The starting design is a 118-residue nanobody modelled against a helical surface of Arabidopsis thaliana GET4.

Starting nanobody: EVQLVESGGGLVQAGGSLRLSCAASGFTFSEEAMGWYRQAPGKQRVVVATIFVLGSTKYSNSVKGRFTISRDNAKNTVYLQMNSLKPEDTAVYYCAAGDPWLIRKDYWGQGTQVTVSS

GET4 target: MSRERIKRELPPVQEHIDKLRKVIEEGNYYGALQMYKSISARYVTAQRFSEALDILFSGACIELEHGLVNCGADLAILFVDTLVKAKSPCNDETLDRIRCIFKLFPRVPVPPHLVDVSDDEDVQNLQESLGEARSRVENLTSFLRAAIKWSAEFGGPRTGYPELHAMLGDYLYTECPELDMVRISRHFVRAEDPEKFASMLVNFMGRCYPGEDDLAIARAVLMYLSMGNMKDANFMMDEIKKQAETKNPELSESDLIQFISYLLETLQRDALPLFNMLRVKYKSSIDRDQLLNELLDEIAERFYGVQRKNPLQGMFGDIFKMMG

Modelled complex:
């Protein structure tokens, strides 16, 4: 068990934190960054992990509050790396510290859907803003991916702690300028909050081009099924069907949605021939997105034991899904 | 704007009990860790108890077994039940949101005085 210290009863750590705060207030942000790293490394070498974590947590938060996103992110990632070195358990207190750091990252809402730009200066300004957003997104997503990996290794679910997935999925949907719905959906299916995921998909349906809503729903349902999660797959399908009566009635006419409905019924039975027949019958709909075929191969393996043509493909696919 | 309002302090005899309340507004209460802190005359403010988002609690050694922190997310309120009070518990008690090492200056309440007479 690592030493646990009440902040007040451990003056040397507090003295470091206070000194470094003064360095920051004097405007020496990068000097403070190097001092945070050096001091925390000394505590790690002495196996005083609680003190190292306190210093790194404090440093990440202070640098982020001062707008030094790169410095703060660097320390936040090092904080998670130190959790791994310390073999710190995925507990409420540590998760709360991760939430605190996450909340201090700047929030820059992505402007809703495209502005038609006709001026060369406006195009240049937009490209610069997207470049800044990509850097900001990489900082925060690297931190959260590290936290998800840590949580899976040290007492959280093997797929990672659900709230961390929810945080990352929601961030990618609301604050990432380039929507990657596959990546977003992979996090939400691990977030153990199918109501929130369904609500996000309903919001997304108002933003896509006509005829692409069914692909987003199919990906989500098939991702649940590839994990063996029939309950949430059925919940998602039921919730989206209710929405189709009011917001997108054309969805009920989609061959892909019809396929998903039959697939859910088929998977409740020992019916591999019917599964194969459905894939043939709906091939043109399924082929609209290569990922759907990959997910269906994973589903066939999980529910019916069908061997894949390339065993390494499954191993890489599992690694890719875990990596996010 | 964040507001934290402590109440329930007062004068009490040693061995007695008090229950402090802190009403919070201006932030999403259910998503924040909450804490009670105290500051005795001439001393630094110290943590007394913390309740985390998922309900785990942590206490200073000086109050373990005597004080209980709890929260009611429906009422945006955090409580501190103080039993077996001692004269050394005399202090101004503050409620705060988040980690006390952060520079979030607006997350402190105004404090409530607790005085334990012998």
């Amino acid at each position: 068990m690592s030493r646990e210290r009440i902040k007040r009863e451990l003056p040397p750590v507090q003295e470091h934190i206070d000194k470094l705060r003064k360095v920051i207030e004097e405007g020496n942000y990068y000097g403070a960054l190097q001092m945070y790293k050096s001091i925390s490394a000394r505590y790690v070498t002495a196996q005083r992990f609680s003190e190292a974590l306190d210093i790194l947590f404090s440093g990440a938060c202070i640098e982020l509050e001062h707008g030094l996103v790169n410095c703060g992110a660097d320390l936040a990632i090092l904080f998670v790396d130190t959790l791994v070195k310390a073999k710190s358990p995925c507990n409420d207190e540590t998760l709360d510290r991760i939430r605190c750091i996450f909340k201090l990252f700047p929030r820059v809402p992505v402007p809703p859907h495209l502005v038609d730009v006709s001026d060369d200066e406006d195009v240049q300004n937009l490209q610069e803003s997207l470049g800044e957003a990509r850097s900001r997104v990489e900082n925060l997503t690297s931190f959260l991916r590290a936290a998800i990996k840590w949580s899976a290794e040290f007492g959280g679910p093997r797929t990672g702690y659900p709230e961390l997935h929810a945080m990352l999925g929601d961030y990618l949907y609301t604050e990432c300028p380039e929507l990657d719905m596959v990546r977003i959906s992979r996090h939400f299916v691990r977030a153990e909050d199918p109501e929130k995921f369904a609500s996000m998909l309903v919001n997304f349906m108002g933003r896509c081009y006509p005829g692409e809503d069914d692909l987003a729903i199919a990906r989500a349902v098939l991702m649940y099924l590839s994990m063996g999660n029939m309950k949430d797959a059925n919940f998602m399908m039921d919730e989206i069907k209710k929405q189709a009566e009011t917001k997108n009635p054309e969805l009920s006419e989609s061959d892909l949605i019809q396929f998903i409905s039959y697939l859910l019924e088929t998977l409740q039975r020992d019916a591999l021939p019917l599964f194969n027949m459905l894939r043939v019958k709906y091939k043109s709909s399924i082929d609209r997105d290569q990922l759907l075929n990959e997910l269906l191969d994973e589903i066939a393996e999980r529910f019916y034991g069908v061997q894949r043509k390339n065993p390494l493909q499954g191993m890489f696919g599992d690694i890719f899904k875990m990596m996010g | 704007e964040v507001q934290l309002v402590e109440s329930g302090g007062g004068l009490v005899q040693a061995g007695g009990s008090l229950r402090l309340s802190c009403a919070a507004s201006g932030f999403t209460f259910s998503e924040e860790a909450m804490g009670w802190y105290r500051q005795a005359p001439g001393k630094q403010r110290v943590v007394v108890a913390t309740i985390f988002v998922l309900g785990s609690t942590k206490y200073s050694n000086s109050v373990k077994g005597r004080f209980t922190i709890s929260r009611d997310n429906a009422k945006n309120t955090v409580y501190l039940q103080m039993n077996s009070l001692k004269p050394e518990d005399t202090a101004v008690y503050y409620c705060a949101a988040g980690d006390p090492w952060l520079i979030r200056k607006d997350y402190w309440g105004q404090g409530t005085q607790v005085t334990v007479s012998s």

Numbering runs sequentially along each chain and follows no antibody scheme. The binder's CDR2 loop sits against the target's acidic D92, E93 and D96. CDR3 covers a more hydrophobic area around target I17, F57 and C61, while CDR1 reaches target K103. All structures and binding effects here are computed, not measured.

## Step 1: W101→E

Problem: In CDR3, W101 rests against target Q14 and I17. Is W101→E beneficial, detrimental or neutral?

Solution: Detrimental, by prediction, so the start remains the running best. No reliable pose emerges. Glutamate probably covers less nonpolar surface and may be repelled by nearby target D54.

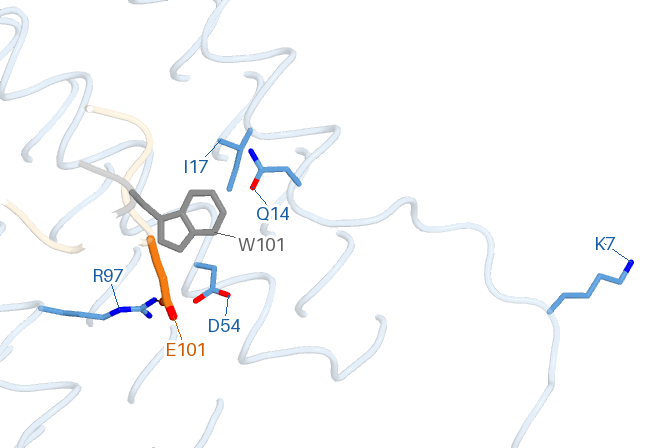
W101→E, with the old side chain in gray, the new one in orange, and target residues including Q14, I17 and D54 in blue. Each close-up shows one of several predicted models, with close polar atoms joined by dashes; the discussion ignores those that don't recur across predictions.

## Step 2: V53→N + W101→N

Problem: V53 in CDR2 touches target R99, and W101 meets target Q14 and I17. Should you expect V53→N + W101→N to boost binding?

Solution: No, expect a decline. The binder's placement becomes uncertain. Both mutations trade nonpolar surface for a small amide, but their effects cannot be separated here.

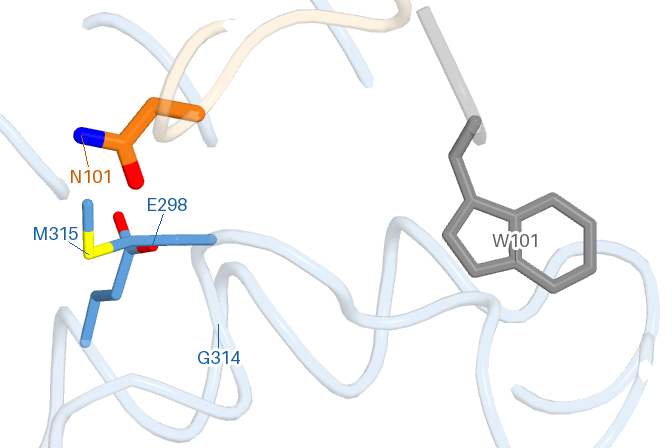
W101→N near target E298, G314 and M315, with the old binder overlaid on the new pose.

## Step 3: L54→Y

Problem: L54 in CDR2 lies against target D92 and makes a backbone hydrogen bond with it. Where does the L54→Y variant land relative to the running best?

Solution: Below it in predicted binding. There is no dependable pose to inspect, though the ring may be too bulky for this part of the loop.

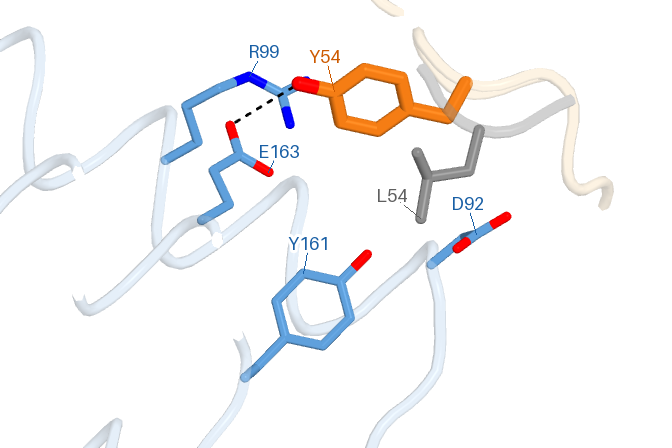
L54→Y with target D92, R99, Y161 and E163.

## Step 4: V53→T + L54→G

Problem: The binder's V53 and L54 touch target R99 and D92, respectively. Does V53→T + L54→G leave affinity unchanged?

Solution: No, predicted affinity increases, and this variant becomes the running best. The pose shifts, and T53 hydrogen-bonds to target D96 and R99, also meeting D96 through packing and a backbone hydrogen bond. G54 only grazes target D92, and binder I103 leaves target R21 and I62. Threonine keeps valine's branched shape while adding a hydroxyl, which plausibly suits these charged neighbours, but neither mutation can take the credit alone.

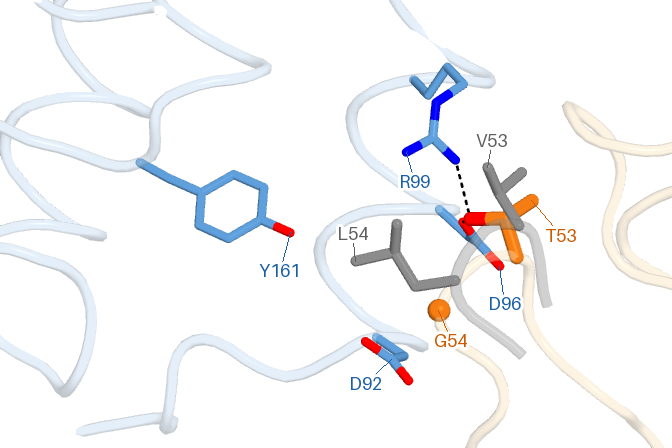
V53→T + L54→G with target D92, D96 and R99.

## Step 5: P100→W

Problem: P100 in CDR3 makes only faint contact with target I6. Choose one label for P100→W: beneficial, detrimental or neutral.

Solution: Strongly detrimental in the prediction. The variant has no convincing pose. Proline may matter more for shaping the loop than for touching the target.

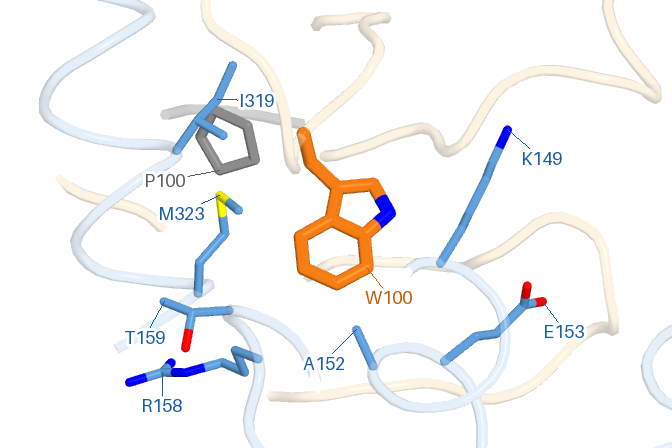
P100→W near target K149, E153 and R158, with the old binder overlaid on the new pose.

## Step 6: G54→L + S56→T

Problem: In CDR2, G54 brushes target D92, while S56 nestles against it with backbone and side-chain hydrogen bonds. Should you expect G54→L + S56→T to boost binding?

Solution: No, expect a steep decline. The new contacts cannot be assigned reliably. Added bulk may crowd the loop near target D92, and either mutation or both could be responsible.

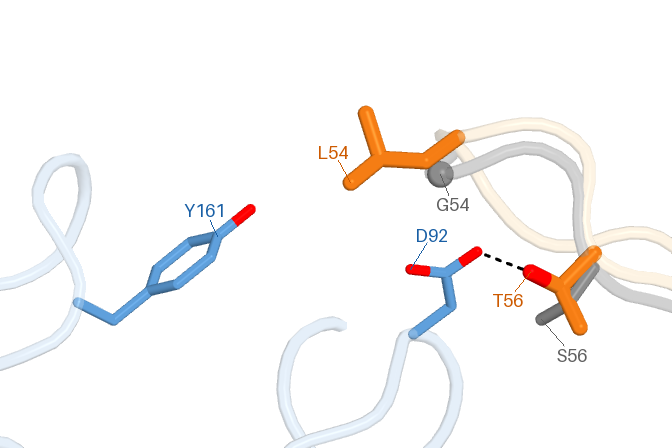
G54→L + S56→T with target D92 and Y161.

## Step 7: F52→M

Problem: F52 in CDR2 lies across target D92, E93 and D96. Where does F52→M land relative to the running best?

Solution: Far below it, as computed. No trustworthy pose is found. A flat, rigid ring probably supports this contact better than flexible methionine can.

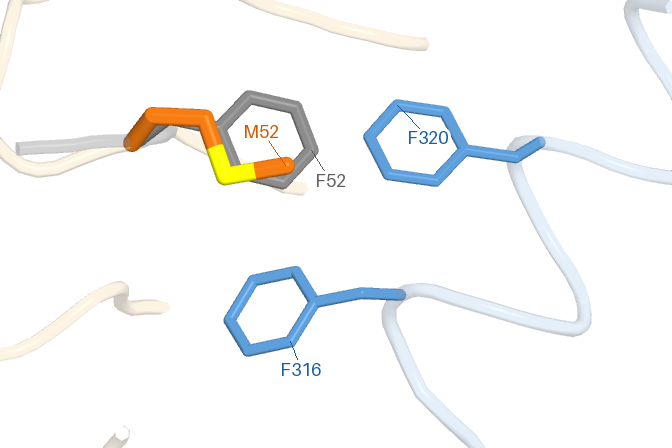
F52→M near target F316 and F320, with the old binder overlaid on the new pose.

## Step 8: P100→D

Problem: The binder's P100 scarcely reaches target I6. Does P100→D leave affinity intact?

Solution: No, predicted affinity drops sharply. The pose is again uncertain. That replacements as different as tryptophan and aspartate both fare badly suggests that CDR3 relies on proline's constrained backbone.

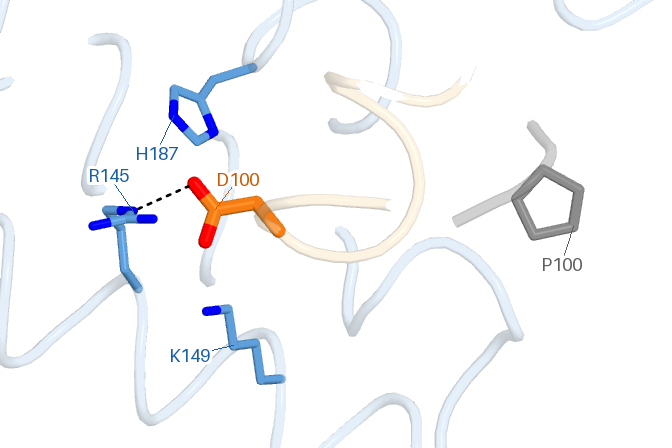
P100→D near target R145, K149 and H187, with the old binder overlaid on the new pose.

## Step 9: T53→N

Problem: T53 in CDR2 hydrogen-bonds to target D96 and R99. Is T53→N beneficial, detrimental or neutral?

Solution: It is predicted to be highly detrimental. The binder has no well-defined placement. Asparagine can also form hydrogen bonds, so polarity alone seems insufficient, and the compact branching shared by threonine and valine may matter.

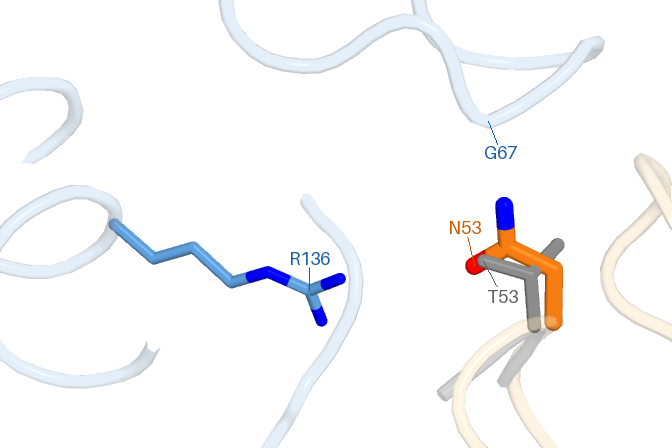
T53→N near target G67 and R136, with the old binder overlaid on the new pose.

## Step 10: D99→L

Problem: D99 in CDR3 touches target F57 and forms a salt bridge with target R97. Should you expect D99→L to boost binding?

Solution: Yes, a large boost is predicted, and the mutation is carried forward. In a shifted pose, L99 fits against target F57, D96 and R97. Binder W101 gains contact with target V13 and D54, hydrogen-bonding to the latter, while CDR1's E31 and E32 lose their bonds to target K103. Leucine probably suits the aromatic ring and the hydrocarbon stem of the arginine, and it avoids the cost of burying a charge.

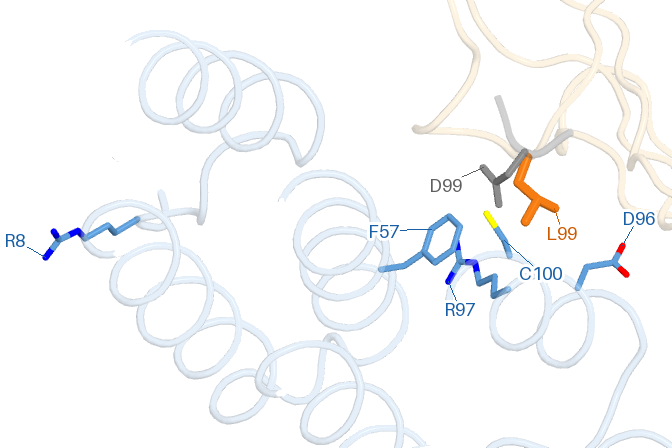
D99→L with target F57, D96 and R97.

## Step 11: L102→F

Problem: L102 in CDR3 now touches target F57 and C61. Where does L102→F land relative to the running best?

Solution: Above it in predicted binding, so it takes over as the running best. F102 keeps those contacts and extends to target I62, E65, C100 and L104, while binder W101 adds a backbone hydrogen bond with target S58. The larger ring appears to fill this mostly hydrophobic patch more completely.

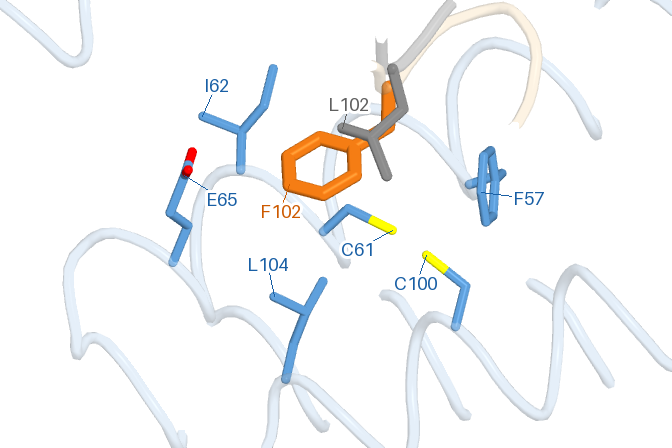
L102→F with target F57, C61, I62, E65, C100 and L104.

## Step 12: W101→R

Problem: The binder's W101 lies against target V13, Q14, I17 and D54, with hydrogen bonds to D54 and, through backbone, to target S58. Does W101→R leave affinity intact?

Solution: Yes, predicted affinity is about the same, and the running best keeps tryptophan. Arginine retains most of the contacts, forms a salt bridge with target D54 and hydrogen-bonds to target Q14. Elsewhere, binder E31 regains its bond to target K103, and binder K58 loses its packing against target E93. Unlike glutamate or asparagine, arginine is both long and a hydrogen-bond donor, which may let it stand in for tryptophan.

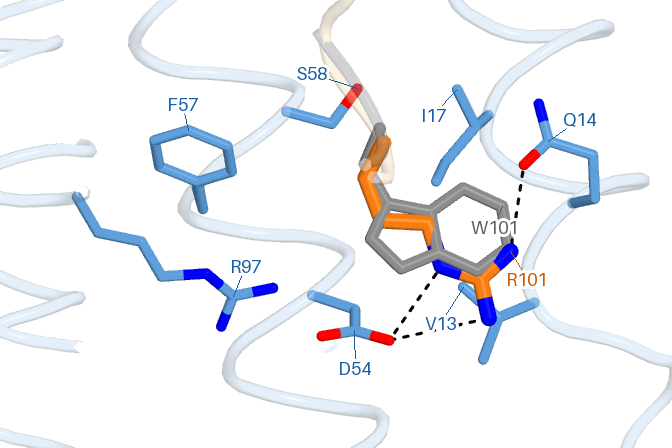
W101→R with target V13, Q14, I17, D54 and S58.

## Step 13: A33→N

Problem: A33 in CDR1 just skims target D96. Choose one label for A33→N: beneficial, detrimental or neutral.

Solution: Detrimental, by a wide computed margin. With no reliable pose, the contacts do not explain the loss, though there may be room only for a small side chain.

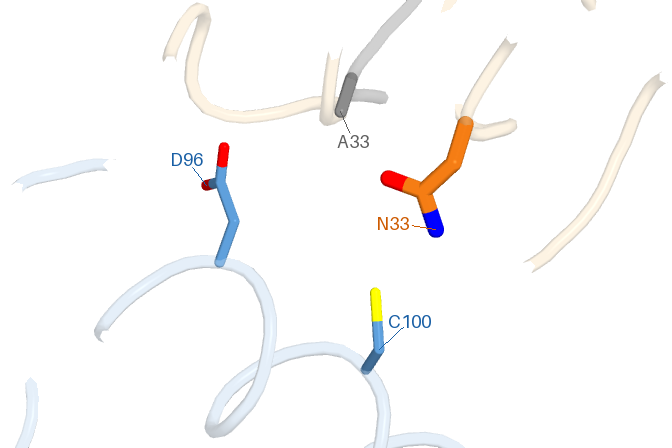
A33→N with target D96 and C100.

## Step 14: S56→K

Problem: S56 in CDR2 meets target D92 through packing and through backbone and side-chain hydrogen bonds. Should you expect S56→K to boost binding?

Solution: No, expect essentially no change, so serine stays. Lysine keeps the packing and the backbone bond, but loses the side-chain bond and forms no salt bridge. Binder E31 and R104 pick up contacts with target K103 and E65, respectively. The serine hydroxyl may be dispensable, or those gains may offset its loss.

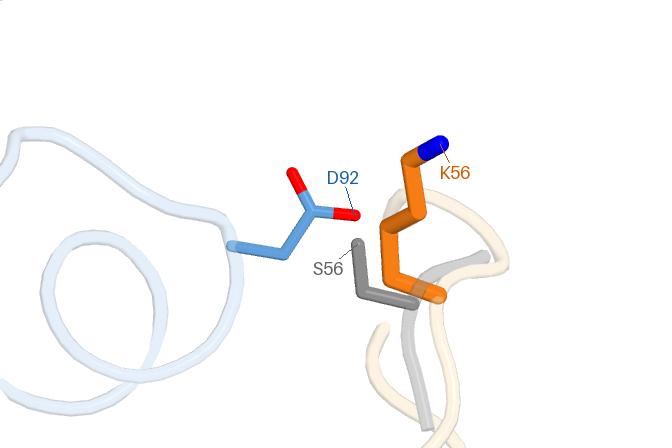
S56→K with target D92.

## What GET4 wants from a binder

The best design overall carries V53→T + L54→G + D99→L + L102→F and is predicted to bind far better than the start, with a confidently modelled interface.

Final nanobody: EVQLVESGGGLVQAGGSLRLSCAASGFTFSEEAMGWYRQAPGKQRVVVATIFTGGSTKYSNSVKGRFTISRDNAKNTVYLQMNSLKPEDTAVYYCAAGLPWFIRKDYWGQGTQVTVSS

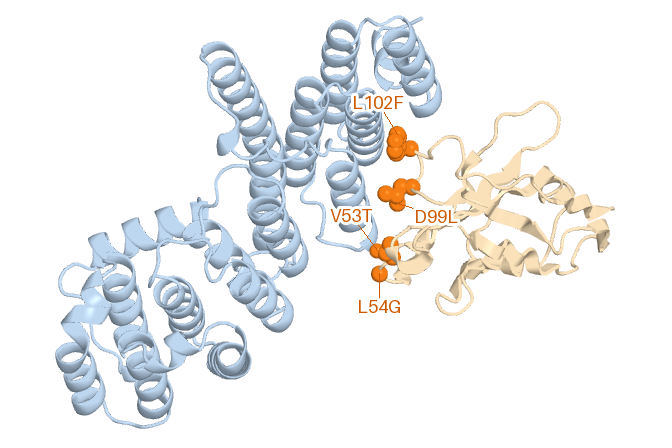
The final complex, with the target in pale blue, the binder in pale orange and the side chains that differ from the start as orange spheres.

In CDR3, the predictions favor hydrophobic side chains around target F57: leucine over aspartate at binder position 99, even at the cost of a salt bridge, and phenylalanine at 102. Position 101 suits a large residue, tryptophan or arginine, that can cover target V13 and I17 while bonding to target D54.

In CDR2, they favor an aromatic ring at 52 over the acidic patch, and threonine at 53, paired with glycine at 54, to engage target D96 and R99. Position 56 accepts serine or lysine, both keeping the backbone bond with target D92, and binder K58 supplies a salt bridge to target E93.

The predictions argue against glutamate at binder position 101, methionine at 52, asparagine at 53 and tyrosine at 54. They also favor leaving the binder's P100 and A33 alone, however little these residues touch the target.